# Fitting a nanobody to a charged helical surface

How can a binder cover exposed hydrophobic side chains while satisfying the charges that surround them? That is the problem posed by this site on a four-helix bundle protein from the Patescibacteria group, where leucines and aromatic rings lie among arginines, lysines and acidic residues.

Target sequence: MQDTQFHKELYELMDRYVNRVYDASKKFPKDELFGVTSQLRRAALSVVLNYIEGYARQRNAVLKNFLETSYGSLKESKYLIDFSFGRKYINDMEHKELIEFNDRIGRMLWGIFTKL

Starting nanobody: EVQLVESGGGLVQPGGSLRLSCAASGRGFIINIMAWYRQAPGKGRELVAGINSRGDTIYADSVKGRFTISRDNAKNTLYLQMNSLRPEDTAVYYCAAQVFRRDPDTLGYRDSYIYWGQGTLVTVSS

Folding the sequences together gives this model.
């Protein structure tokens, strides 16, 4: 059983992460619109959307599936952030900030997994 | 399935205006990014403008200040207002969208797809 403050904090962190991904990717090269830009944004949105969907359901098996998908998308977005940094699409500060969000979300999601 | 249908193309004089529309239809998807591309005869397809779900926009340098992309969420429709048209704007204009689809097996939003419309011809000529 997860307390209400934990869920509120995690949701807010995911929302901030998505917004920061959108802000950082705003300046990506235009030829990446359906490339890295779209893939990174999709992966980041999938983190929060699957989290919300999982907790809208009443069954633990369904919740687990959505949370696993959320976690997988988080890892995918981490790769894309690192790739974007290597391409010099984001600077050191943006990269560090996004990775810190990603790691914190990951630890909180993992905490849920250990109690299911 | 998502289907994209463009309209609003036609023949217009230099300096004129046109408004293109792209109606998106279907069920079980979330549209993330929509864009207009164009392809002139003998050339490759190029980005004209894009817009995301938050309303952030991008434009090709060649159309900045002349074209405006927008979305009407209530009608699920993408628009391109084209002003001060030039002969070099002559092309087939394509609507494109990146969507998330719900995976029926996993119930997650892991898949994303890019859908293209059939195109609408814009001719700018005296």
């Amino acid at each position: 059983m997860q307390d209400t403050q934990f869920h509120k904090e995690l949701y807010e962190l995911m929302d901030r992460y998505v917004n920061r991904v959108y802000d950082a990717s705003k300046k990506f090269p235009k030829d990446e619109l359906f490339g890295v830009t779209s893939q990174l944004r999709r992966a980041a949105l999938s983190v929060v959307l699957n989290y919300i969907e999982g907790y809208a359901r009443q069954r633990n098996a369904v919740l687990k599936n959505f949370l696993e998908t959320s976690y997988g998308s988080l890892k995918e977005s981490k790769y894309l952030i690192d790739f974007s940094f290597g391409r010099k699409y984001i600077n050191d500060m943006e990269h560090k900030e996004l990775i810190e969000f990603n790691d914190r979300i990951g630890r909180m999601l993992w905490g849920i997994f250990t109690k299911l | 399935e998502v289907q994209l249908v463009e309209s609003g193309g036609g023949l217009v004089q230099p300096g004129g205006s046109l408004r293109l529309s792209c109606a998106a239809s279907g069920r079980g998807f979330i549209i993330n990014i929509m864009a207009w591309y164009r392809q002139a005869p003998g050339k490759g397809r190029e980005l004209v403008a894009g817009i995301n779900s938050r309303g952030d926009t991008i434009y090709a340098d060649s159309v900045k200040g002349r074209f405006t992309i927008s979305r009407d969420n209530a009608k699920n429709t993408l628009y391109l207002q084209m002003n001060s048209l030039r002969p070099e704007d002559t092309a087939v204009y394509y609507c494109a969208a990146q969507v998330f689809r719900r995976d029926p097996d996993t119930l997650g939003y892991r898949d994303s797809y890019i859908y293209w419309g059939q195109g609408t011809l814009v001719t700018v000529s005296s």

Every structure and binding outcome here is computed, and none has been measured. Numbering is sequential along each chain and follows no antibody scheme.

At the start, the nanobody's CDR1 and CDR2 loops meet target Tyr22, CDR3 reaches across target Arg42 and Leu49, and loop and framework residues together cover target Leu33 and Phe34. Each mutant is made from, and compared with, the best nanobody so far, called the template.

## Phe100Tyr

Phe100 in CDR3 rests against target Arg42, Leu45 and Leu49. Replacing it with tyrosine greatly decreases predicted affinity. No reliable pose emerges, but the added hydroxyl may be too bulky or polar for this spot.

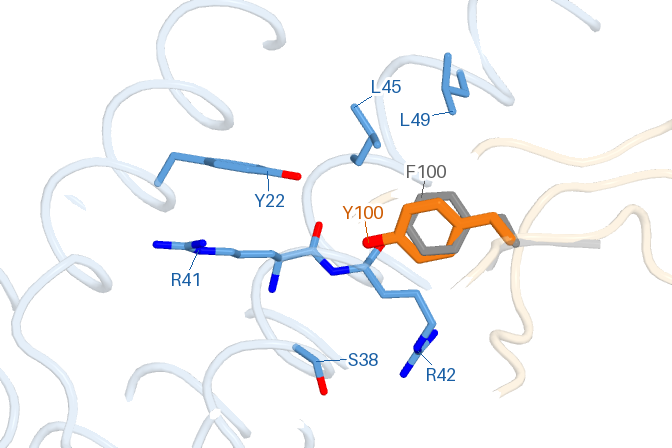
Phe100Tyr near target Arg42, Leu45 and Leu49, with the old side chain gray, the new one orange and target residues blue. Here and below, any dashes link polar atoms that lie close in one sampled model; the description keeps to bonds found in a majority of the models.

## Asn32Val

Asn32 in CDR1 hydrogen-bonds to target Tyr22. With valine, modelled engagement wanes. The mutant cannot be placed with confidence, though valine's inability to form that bond is a plausible cause.

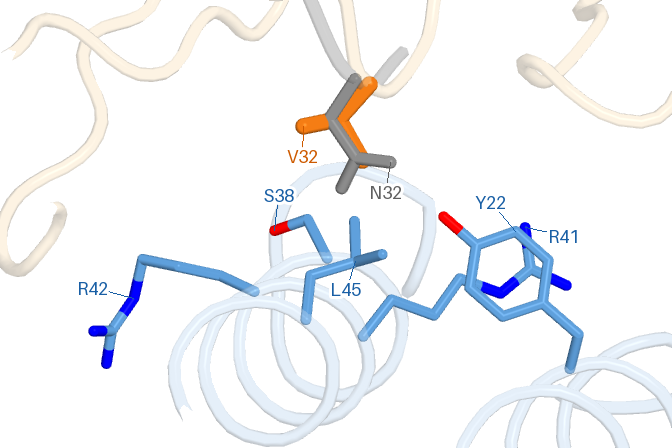
Asn32Val beside target Tyr22, Arg41 and Leu45.

## Gln98Asp

Gln98 in CDR3 lies against target Phe34 and Ser38 and hydrogen-bonds to the latter's backbone. In silico, aspartate looks like a large downgrade. The pose is uncertain, but this shorter, charged side chain probably cannot replace the amide's reach or hydrogen bonding.

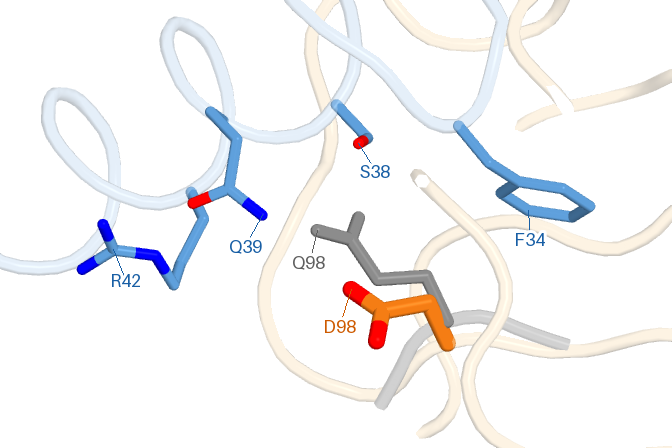
Gln98Asp laid onto the template's pose, near target Phe34 and Ser38.

## Arg110Glu

Arg110 in CDR3 touches target Thr69, and its backbone hydrogen-bonds to target Arg42. Glutamate brings a large predicted affinity loss. No dependable pose results. Negative charge may be unwelcome here, although the original contacts do not explain why.

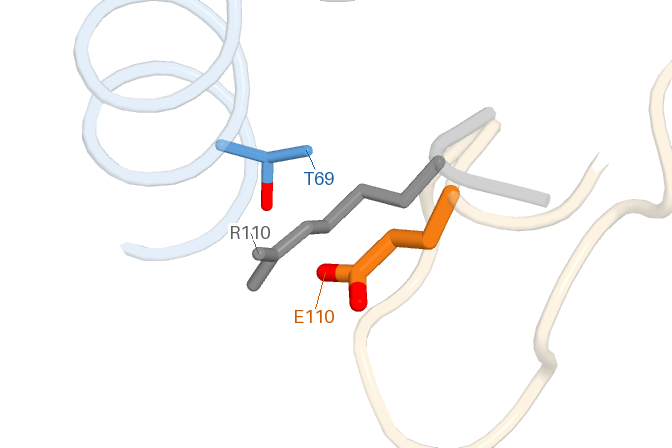
Arg110Glu beside target Thr69.

## Tyr109Trp

Tyr109 in CDR3 contacts target Leu49 and makes backbone hydrogen bonds to target Ser46 and Asn50. Tryptophan is estimated to boost binding, and this mutant becomes the template. The old contacts survive, and a new hydrogen bond to target Glu53, presumably from the indole NH, may explain the gain.

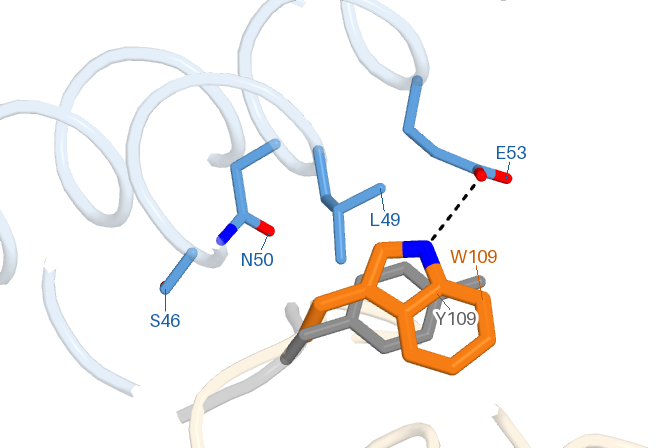
Tyr109Trp among target Ser46, Leu49, Asn50 and Glu53.

## Arg54Leu/Asp111Lys

Arg54 in CDR2 forms a salt bridge with target Asp23, hydrogen-bonds to the backbone of target Asn19 and leans on target Tyr22, despite the nearby positive charge of target Lys26. Asp111 in CDR3 only grazes target Arg42. The pair's predicted effect on binding is a large reduction, with no trustworthy pose. Losing the arginine's network is a likely cause, but the two replacements are not separated.

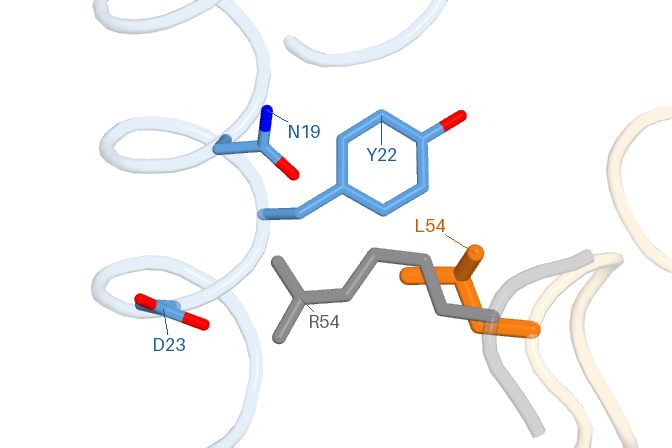
Arg54Leu near target Asn19, Tyr22 and Asp23.

## Gly108Ser

Gly108 in CDR3 lightly brushes target Asn50 and Phe66. Changing it to serine sharply decreases predicted affinity and leaves the pose unresolved. Such faint contacts explain little, so the loop may need glycine's small size or backbone freedom.

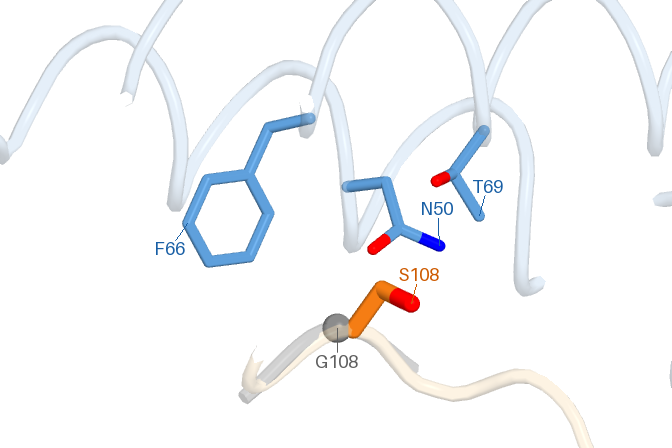
Gly108Ser near target Asn50, Phe66 and Thr69.

## Trp109Leu

The template's Trp109 covers target Leu49 and hydrogen-bonds to target Ser46, Asn50 and Glu53. Computed engagement weakens with leucine, so tryptophan stays. The new geometry is uncertain, but leucine lacks both the broad ring and the side-chain donor, and either could matter.

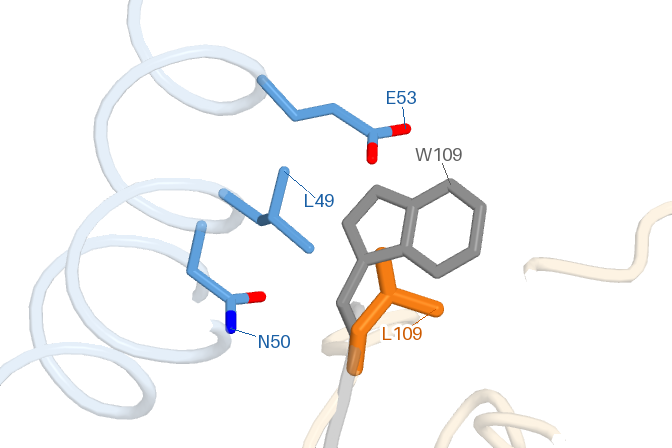
Trp109Leu beside target Leu49, Asn50 and Glu53.

## Phe100Tyr alongside Trp109

In the current template, Phe100 still contacts target Arg42, Leu45 and Leu49. Tyrosine again looks like a severe downgrade in silico, without a convincing pose. The hydroxyl seems poorly tolerated whichever of the two aromatic residues occupies binder position 109.

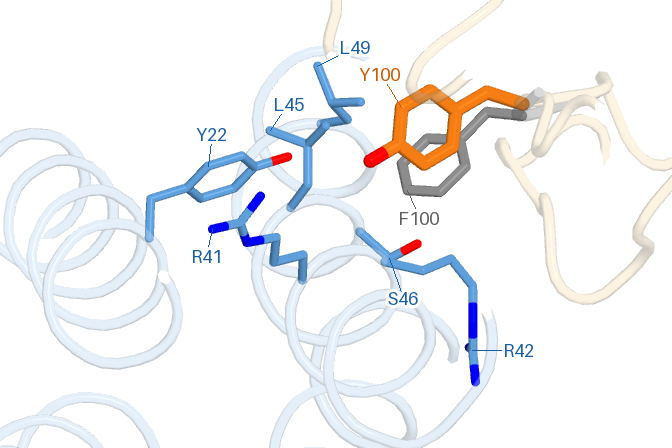
Phe100Tyr among target Arg42, Leu45, Ser46 and Leu49.

## Asn52Asp

Asn52 in CDR2 sits against target Tyr22. Aspartate gives a large predicted affinity gain and is carried forward. It preserves that contact and adds a salt bridge to target Arg41. The likely advantage is a complementary charge delivered with almost no change in shape.

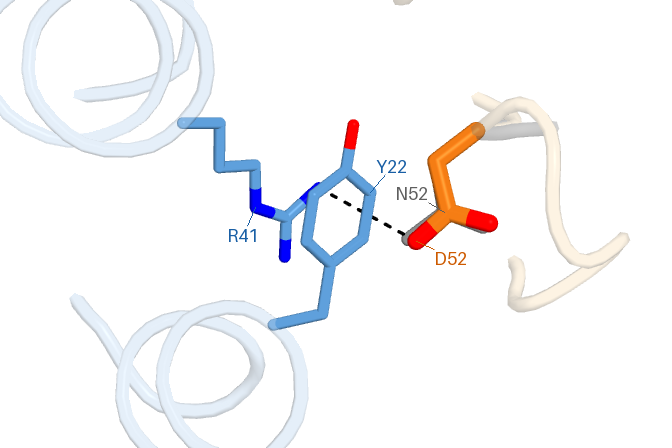
Asn52Asp beside target Tyr22 and Arg41.

## Ser53Leu

Ser53 in CDR2 makes only glancing contact with target Tyr22. Leucine is estimated to strengthen binding and joins the template. It touches that tyrosine just as lightly, so the contacts do not explain the improvement.

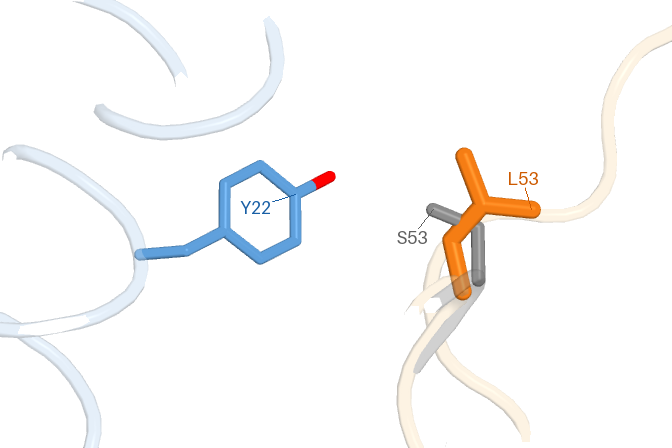
Ser53Leu near target Tyr22.

## Leu53Arg/Arg102Glu

The binder's Leu53 skims target Tyr22, while Arg102 in CDR3 forms a salt bridge with target Glu53 and lies near target Arg57. Judged against the template, the predicted effect of both replacements is a reduction in binding. Arg53 reaches target Leu45, but Glu102 puts a negative charge beside target Glu53. Trading attraction for repulsion probably hurts, although neither replacement is tested alone.

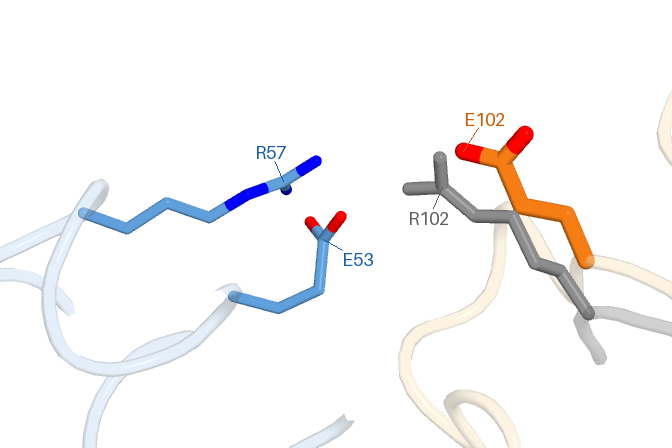
Arg102Glu near target Glu53 and Arg57.

## Arg110Tyr

The binder's Arg110 now contributes just its backbone hydrogen bond to target Arg42. Tyrosine leaves predicted affinity about the same, and the template keeps arginine. The bond persists, and the ring meets target Thr69. Positive charge thus seems dispensable here, suggesting that glutamate's earlier cost comes from what it introduces.

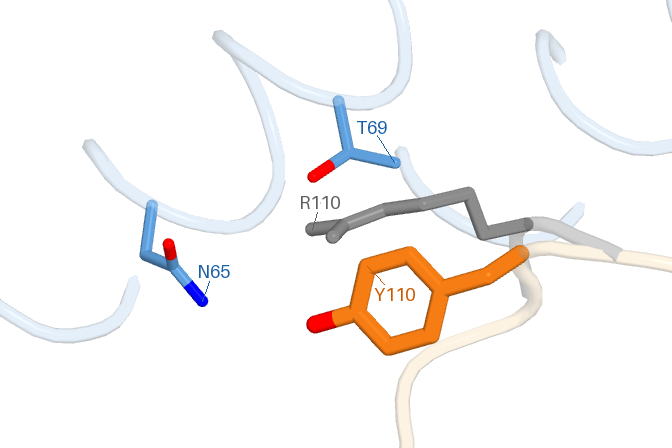
Arg110Tyr near target Asn65 and Thr69.

## Asp56Glu

Asp56 in CDR2 nestles against target Lys26 in a salt bridge. With glutamate, modelled engagement declines. The bridge disappears and only a faint contact remains, suggesting that one extra methylene misplaces an otherwise suitable charge.

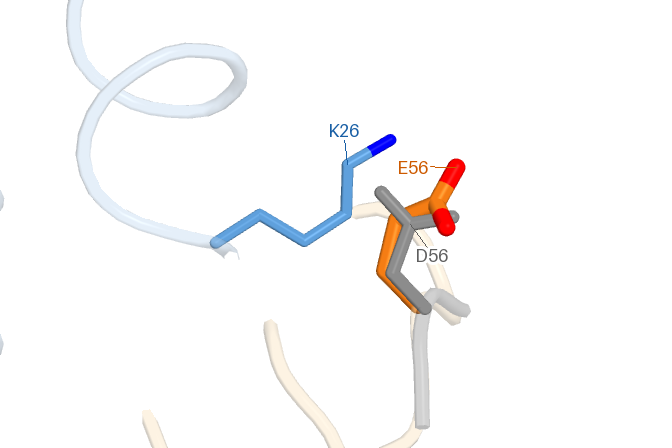
Asp56Glu beside target Lys26.

## Arg54Ala

The template's Arg54 engages target Asn19, Tyr22 and Asp23 through hydrogen bonds, packing and a salt bridge, respectively. Computationally, alanine looks like a major downgrade. It makes no lasting target contact, although binder Tyr59 gains a backbone hydrogen bond and binder Asp61 a salt bridge, both to target Lys30. These apparently cannot compensate for the lost arginine.

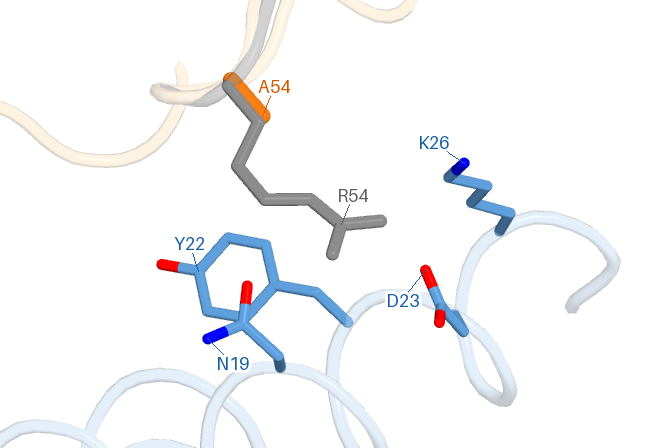
Arg54Ala near target Asn19, Tyr22, Asp23 and Lys26.

## Leu107Gly

Leu107 in CDR3 scarcely reaches target Arg57 and Phe66. Glycine yields roughly equal predicted affinity, so the template is unchanged. Only a light touch on target Phe66 remains, and the leucine side chain seems to contribute little.

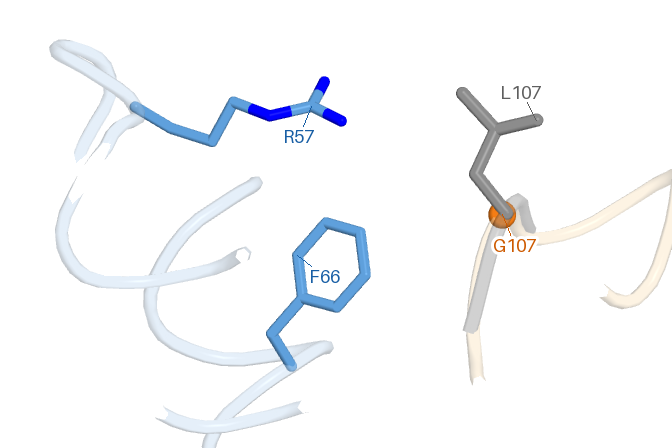
Leu107Gly near target Arg57 and Phe66.

## Asn32Asp/Phe100Leu

The binder's Asn32 hydrogen-bonds to target Tyr22, and its Phe100 lies on target Arg42, Leu45 and Leu49. Together, the replacements are estimated to boost binding, and both enter the template.

Asp32 keeps the hydrogen bond and adds packing against target Tyr22 and Leu45. Leu100 retains target Arg42 and Leu45 but gives up Leu49, while binder Trp109 settles against target Asn50. A closer overall fit may be responsible, but neither replacement can be credited alone.

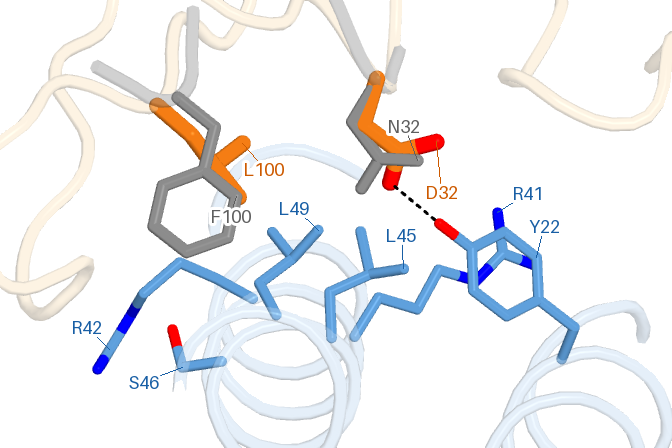
Asn32Asp/Phe100Leu among target Tyr22, Arg42, Leu45 and Leu49.

## Leu107Asp

The binder's Leu107 remains at the fringe of target Arg57 and Phe66. Aspartate's predicted effect on binding is about neutral, and leucine stays. A salt bridge to target Arg57 does form, but the cost of stripping water from both charges may cancel its benefit.

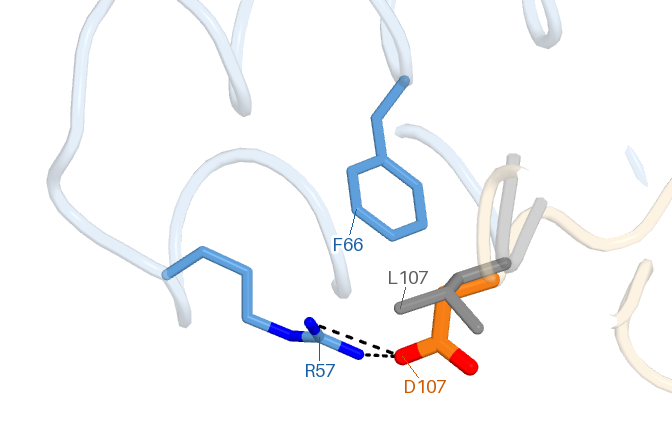
Leu107Asp near target Arg57 and Phe66.

## Asn32Asp/Asn52Asp/Ser53Leu/Phe100Leu/Tyr109Trp

The best design overall carries these five replacements and is predicted to bind far better than the start, with a confidently modelled interface.

Final sequence: EVQLVESGGGLVQPGGSLRLSCAASGRGFIIDIMAWYRQAPGKGRELVAGIDLRGDTIYADSVKGRFTISRDNAKNTLYLQMNSLRPEDTAVYYCAAQVLRRDPDTLGWRDSYIYWGQGTLVTVSS

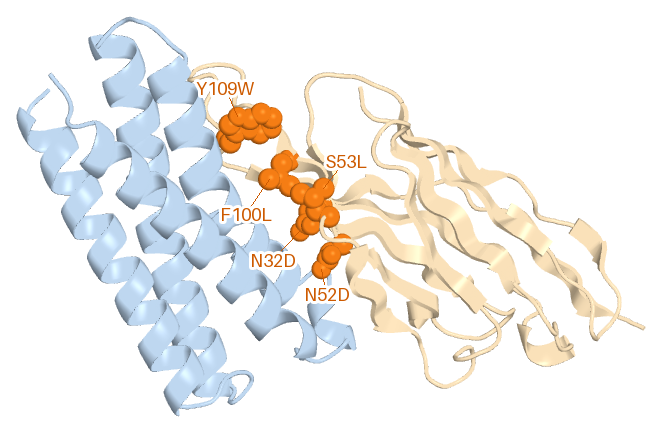
The whole final complex, with the target pale blue, the binder pale orange and side chains that differ from the start as orange spheres.

## What this target wants from a binder

The predictions favor precisely placed charges in CDR2: Asp52 for target Arg41, Arg54 for target Asp23 and its neighbors, and the short Asp56 for target Lys26. In CDR1, they favor a small polar residue at position 32 that can hydrogen-bond to target Tyr22.

In CDR3, they favor Gln98 against target Ser38, a nonpolar residue at 100 against target Arg42 and Leu45, glycine at 108, and Trp109 spanning target Leu49 and Glu53. Arg102 probably helps by pairing with that same glutamate. Binder Ile33, Ala35, Tyr37, Ala96 and Ile114 enclose target Phe34 in the model, though no mutant tests them.

The predictions argue against tyrosine at binder position 100, valine at 32, aspartate at 98, serine at 108, leucine at 109, glutamate at 56 or 110, and removal of Arg54. Position 107 tolerates both replacements tried, and shows that an extra salt bridge need not improve predicted binding.